Substitutions in an antibody Fv directed at a plasmid maintenance system antidote protein

The target was a plasmid maintenance system antidote protein. Its modelled binding site was mostly helical, with some loop residues, and mixed nonpolar and charged side chains.

Target sequence: MTKLLEEIHPGEILLEDFMKPMGITARQLAADIDVSPSRISDIVNGSRPVTADTALRLGIFFGMEPRFWLNLQSEYDMRIATRNLTDKIAPRIRVFQRVAA

Starting Fv: VH: QVQLVQSGAEVKKPGASVKVSCKASGYTAIVELAHWVRQAPGQGLEWMGRIMLPLGQTKYAPRLQDRVTMTRDTSTSTVYMELSSLRSEDTAVYYCARKYRSRKRPRGPQMYWGQGTTVTVSS VL: DVVMTQSPLSLPVTLGQPASISCKSSQSLLDEYGDNDLNWFQQRPGQSPRRLIYKASIRASGVPDRFSGSGSGTDFTLKISRVEAEDVGVYYCMQDYQDPYTFGQGTRLEIK

All structures and binding outcomes described here were computed predictions, and none was measured. Residues were numbered sequentially along each chain, without an antibody numbering scheme. Each design was built on and compared with the current lead, initially the starting Fv.

Light-chain K55N, in CDR-L2, lowered predicted affinity. It replaced a long, positively charged side chain with a short, neutral amide. Neither this design nor the starting Fv could be placed reliably on the target, so contacts could not explain the decline.

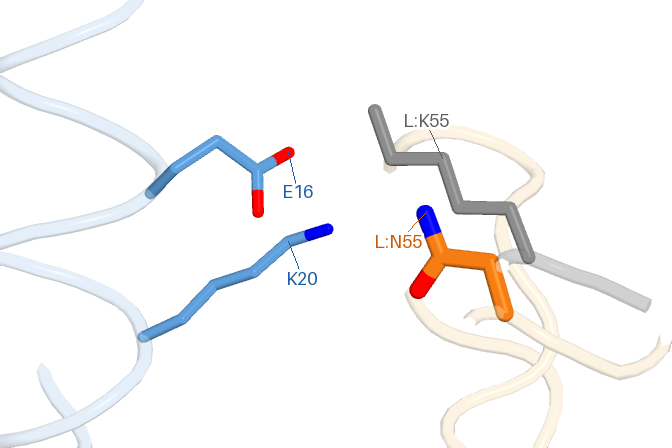
Light-chain K55N near target E16 and K20, with the old side chain gray, the new one orange and target residues blue. Each close-up shows one of several predicted models, with close polar atoms joined by dashes; some don't hold up in repeat predictions, and the text doesn't count them.

When heavy-chain M52V + light-chain Y33L was introduced, predicted binding weakened. The substitutions shortened a flexible nonpolar side chain in CDR-H2 and removed an aromatic ring from CDR-L1. The binding geometry remained uncertain, and their effects could not be separated.

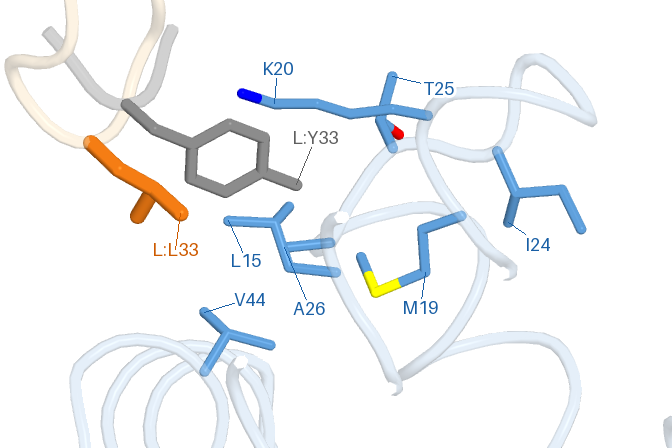
Light-chain Y33L with target residues including L15, K20, A26 and V44.

Heavy-chain R101Q + light-chain Y33L reduced modelled binding. Here the same CDR-L1 change accompanied the loss of a positive charge in CDR-H3, again with no dependable complex to interpret.

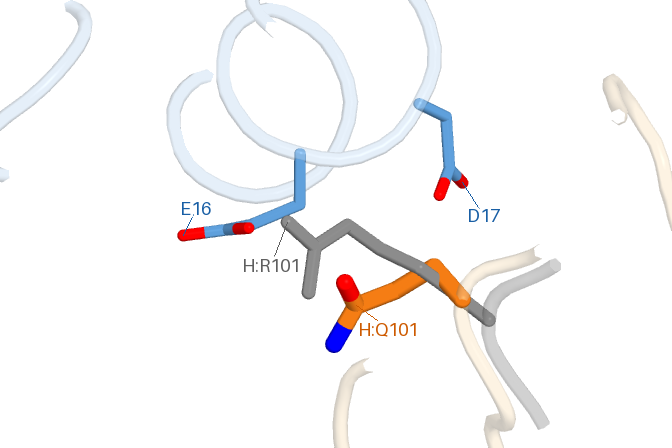
Heavy-chain R101Q near target E16 and D17, with the old binder superposed on the new pose.

With light-chain Y33L alone, predicted recognition was poorer than in the current lead. This substitution was therefore unfavorable by itself and may have contributed to both preceding results. Leucine kept nonpolar character but lacked tyrosine's ring and hydroxyl; no trustworthy contacts showed which mattered.

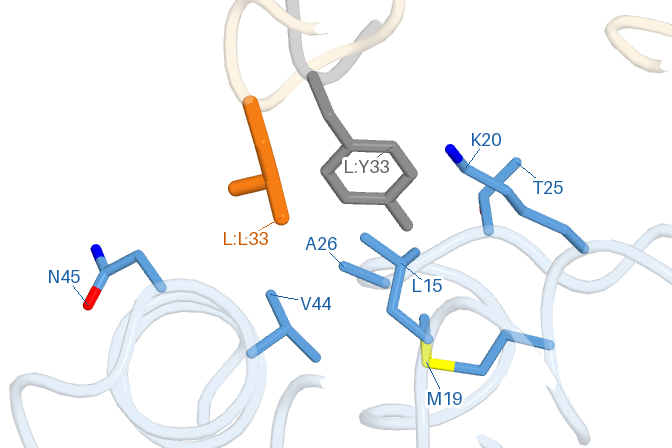
Light-chain Y33L alone, with target residues including L15, M19, K20 and V44.

For light-chain E32S + Y33M, computed affinity went down. CDR-L1 lost a negative charge and exchanged its tyrosine for a flexible thioether. The result was consistent with a preference for a ring at position 33, although the second substitution and an unresolved pose left this open. The starting Fv remained the current lead.

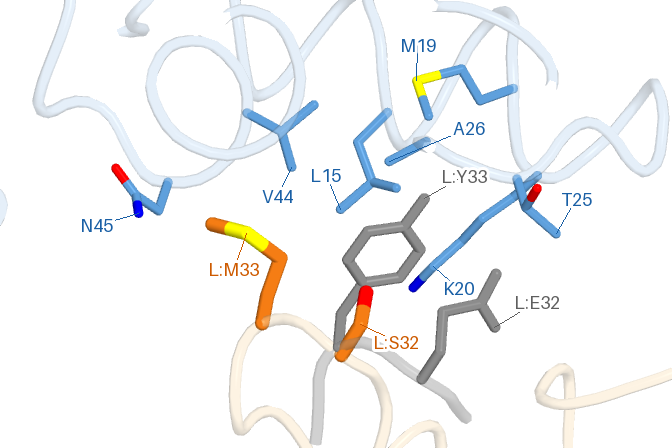
Light-chain E32S + Y33M with target residues including L15, K20, A26 and N45.

When heavy-chain L55I was introduced into CDR-H2, predicted binding improved greatly. The Fv now adopted a well-defined pose, with the isoleucine against target M22 and M64. Leucine and isoleucine share size and hydrophobic character, so branching nearer the backbone probably fitted these methionines or shaped the loop better. This design became the current lead.

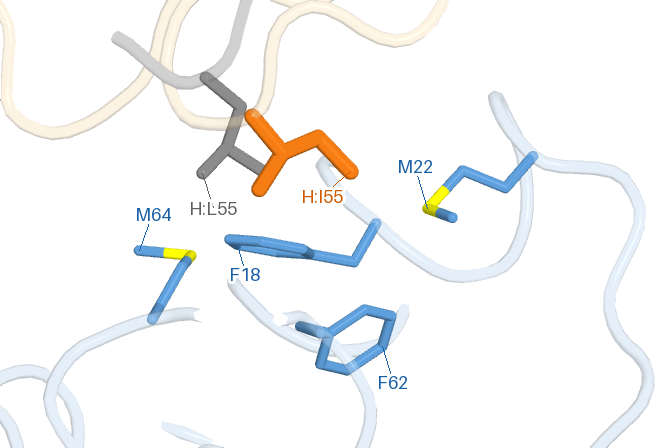
Heavy-chain L55I with target F18, M22, F62 and M64.

Heavy-chain I55Y + R107L sharply reduced modelled binding, and the pose became unreliable. In the current lead, heavy-chain I55 had rested on target M22 and M64, while R107 in CDR-H3 lay against target I8 and the like-charged R79. Any relief of that repulsion was evidently insufficient. Tyrosine may have been too bulky for the methionine patch, but neither substitution was tested alone.

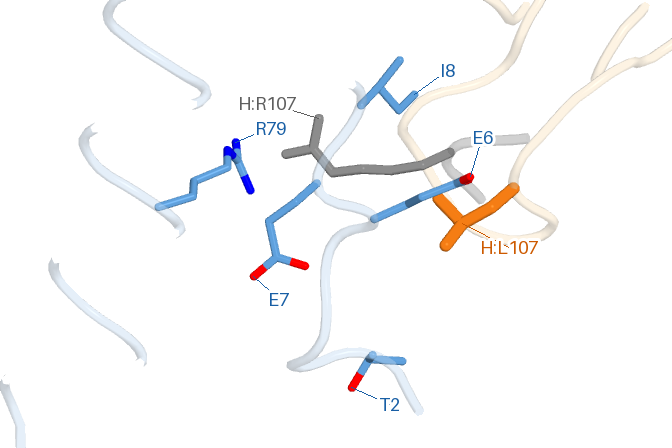
Heavy-chain R107L with target T2, E6, E7, I8 and R79.

In the heavy-chain I30T + V31Y variant, predicted recognition was poorer than in the current lead. In CDR-H1, I30 had touched target F68 and L72, whereas the smaller, polar threonine reached only F68. Tyrosine kept valine's contacts with target D17 and F18, added I13 and F68, and hydrogen-bonded to D17. Elsewhere, heavy-chain R101 and R103 gained packing, but light-chain Y33 lost a hydrogen bond to the target A26 backbone. The added contacts may not have compensated for poorer nonpolar coverage at position 30.

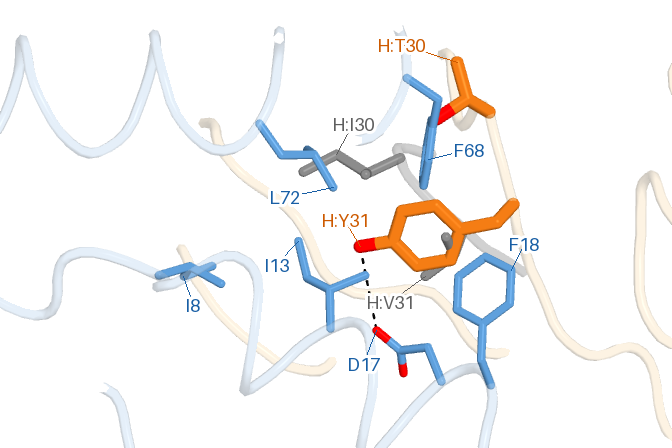
Heavy-chain I30T + V31Y with target residues including I13, D17, F18, F68 and L72.

For heavy-chain P54Q + light-chain D37E, computed affinity rose substantially. Glutamine in CDR-H2 lay against target M64, as proline had. In CDR-L1, aspartate had only grazed target K20, whereas the longer glutamate formed a salt bridge with it, despite approaching the negatively charged target E16. Heavy-chain R50 lost its packing against target P21, and light-chain Y33 its hydrogen bond to the target A26 backbone. The salt bridge was a plausible source of the gain, although removing proline may also have relaxed CDR-H2. Both substitutions were carried forward.

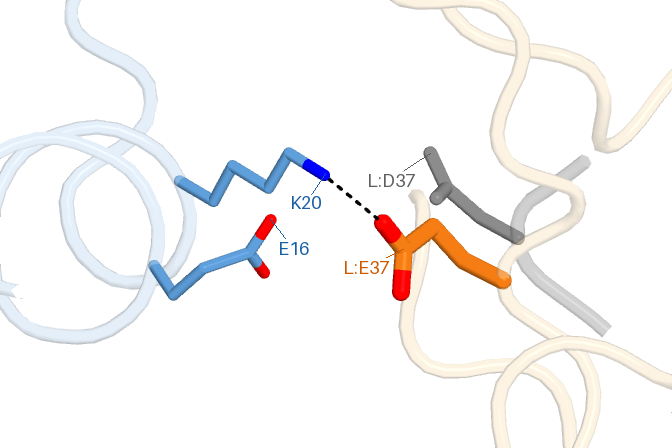
Light-chain D37E with target E16 and K20.

When heavy-chain L33W + R105Y was introduced, predicted binding improved. Leucine in CDR-H1 had contacted only target P21; tryptophan covered P21 and M22 and hydrogen-bonded to the D17 backbone. In CDR-H3, R105 had made no persistent contact, and tyrosine merely brushed target E6. Heavy-chain K59 also settled against target M22. The contacts suggested a larger role for tryptophan, which combines a broad ring with a hydrogen-bond donor, but its effect was not isolated. This design became the current lead.

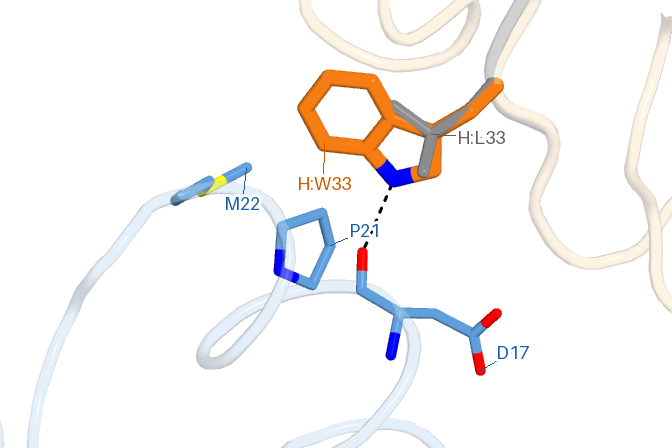
Heavy-chain L33W with target D17, P21 and M22.

Heavy-chain W33Y left modelled binding essentially unaltered. Tyrosine preserved the hydrogen bond to the target D17 backbone and the P21 contact, and leaned on D17 in place of M22. Heavy-chain I55 and K59 also lost contact with target M22, and heavy-chain R103 approached the like-charged target R79. Either aromatic donor apparently sufficed, and tryptophan was retained.

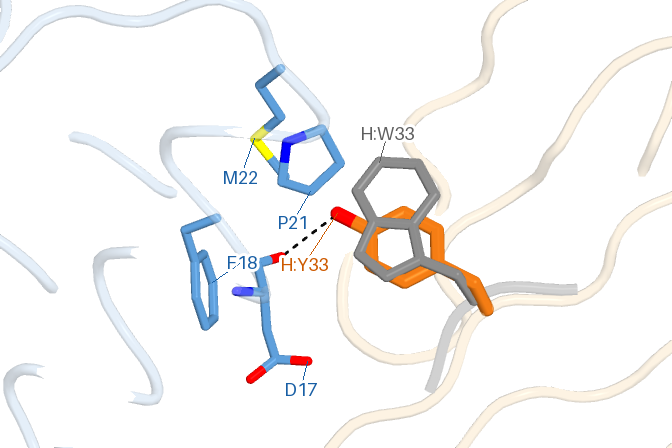
Heavy-chain W33Y with target D17, F18, P21 and M22.

In the heavy-chain R103W + R107N variant, predicted recognition roughly equalled that of the current lead. Tryptophan gave up arginine's salt bridge to target E75, kept the backbone hydrogen bond to R79, and lay across I8, L72, E75 and R79. Asparagine only skimmed target L5 and E6, where arginine had packed against E6 and made backbone-mediated hydrogen bonds with E6 and E7. New packing may have offset the lost polar interactions in CDR-H3. Neither substitution was kept.

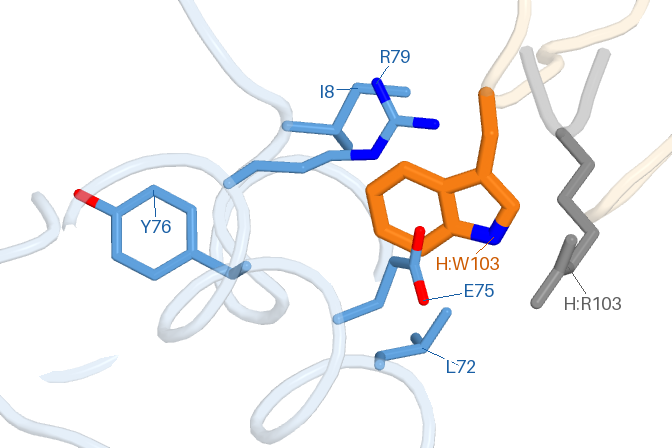
Heavy-chain R103W with target I8, L72, E75, Y76 and R79.

For heavy-chain R50N, computed affinity was about level. Arginine in CDR-H2 had hydrogen-bonded to the target P21 backbone, whereas the shorter asparagine made no lasting contact. Heavy-chain K59 left target M22 and took over that bond, which may have cushioned the loss. Arginine was retained.

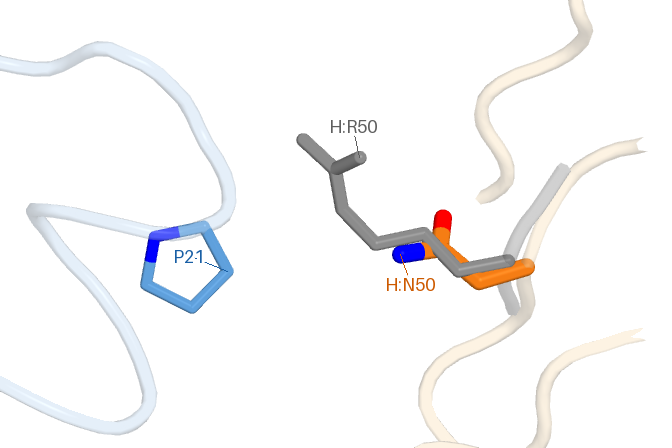
Heavy-chain R50N with target P21.

When heavy-chain Q57Y was introduced, predicted binding stayed about the same. Both side chains rested on target M22 from CDR-H2, and heavy-chain K59 lost its own contact with that methionine. The ring found no additional partner and was not adopted.

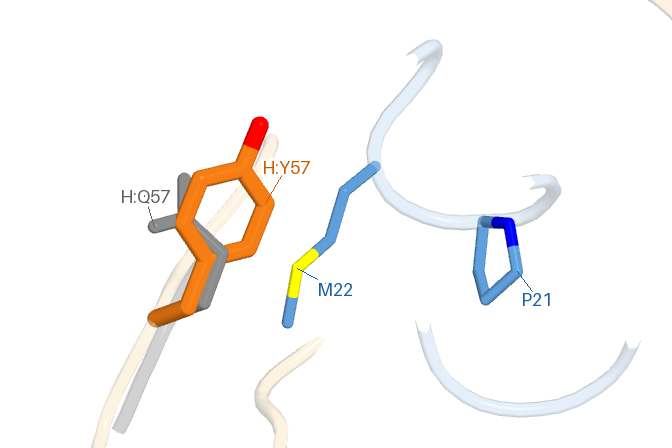
Heavy-chain Q57Y with target P21 and M22.

Heavy-chain Q57I + light-chain Y33W did not appreciably alter modelled binding. Isoleucine maintained glutamine's contact with target M22. Tryptophan kept tyrosine's contacts with target L15 and K20 and extended to A26 and V44. This fitted an aromatic preference at light-chain position 33, with no evident benefit from the larger ring, and the current lead was unchanged.

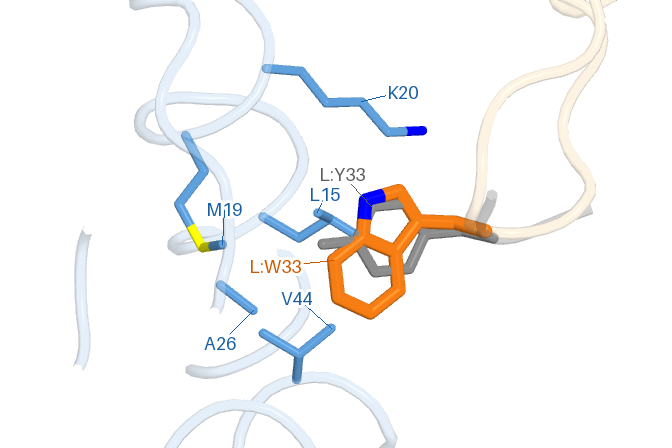
Light-chain Y33W with target L15, M19, K20, A26 and V44.

The best design overall carried heavy-chain L33W + P54Q + L55I + R105Y and light-chain D37E. It had a confidently modelled interface and was predicted to bind far better than the starting Fv.

Final Fv: VH: QVQLVQSGAEVKKPGASVKVSCKASGYTAIVEWAHWVRQAPGQGLEWMGRIMLQIGQTKYAPRLQDRVTMTRDTSTSTVYMELSSLRSEDTAVYYCARKYRSRKYPRGPQMYWGQGTTVTVSS VL: DVVMTQSPLSLPVTLGQPASISCKSSQSLLDEYGDNELNWFQQRPGQSPRRLIYKASIRASGVPDRFSGSGSGTDFTLKISRVEAEDVGVYYCMQDYQDPYTFGQGTRLEIK

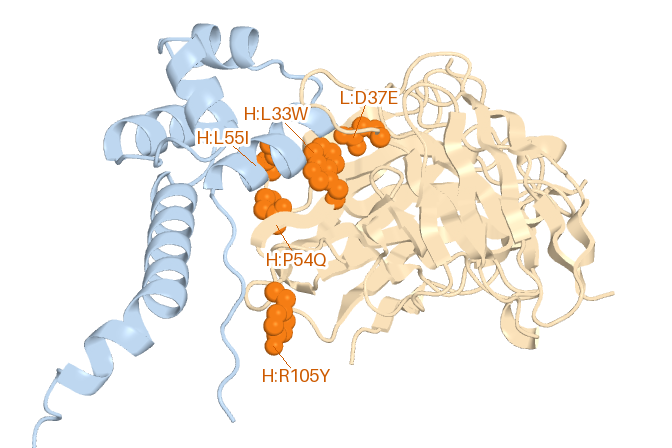
The final complex, with the target pale blue, the binder pale orange and side chains differing from the start as orange spheres.

Taken together, the predictions favored well-fitted nonpolar heavy-chain residues on the target's hydrophobic surface: most clearly isoleucine at 55 against target M22 and M64, along with I30 and V31 over target F18, F68 and L72. Heavy-chain position 33 suited an aromatic donor, tryptophan or tyrosine, that reached the target D17 backbone. In the light chain, they favored an aromatic residue at 33 against target L15 and K20, and acidic side chains at 31, 35 and 37 paired with K20, with glutamate at 37 supported only together with heavy-chain Q54. Further salt bridges joined light-chain K55 to target E16, and heavy-chain R101 and R103 to target D17 and E75, respectively.

Heavy-chain positions 50 and 57 tolerated the changes tried without predicted gain. The predictions argued against leucine at heavy-chain 55 or light-chain 33, asparagine at light-chain 55, and the heavy-chain pairs I55Y + R107L and I30T + V31Y. Larger side chains that touched more of the target did not reliably improve predicted binding.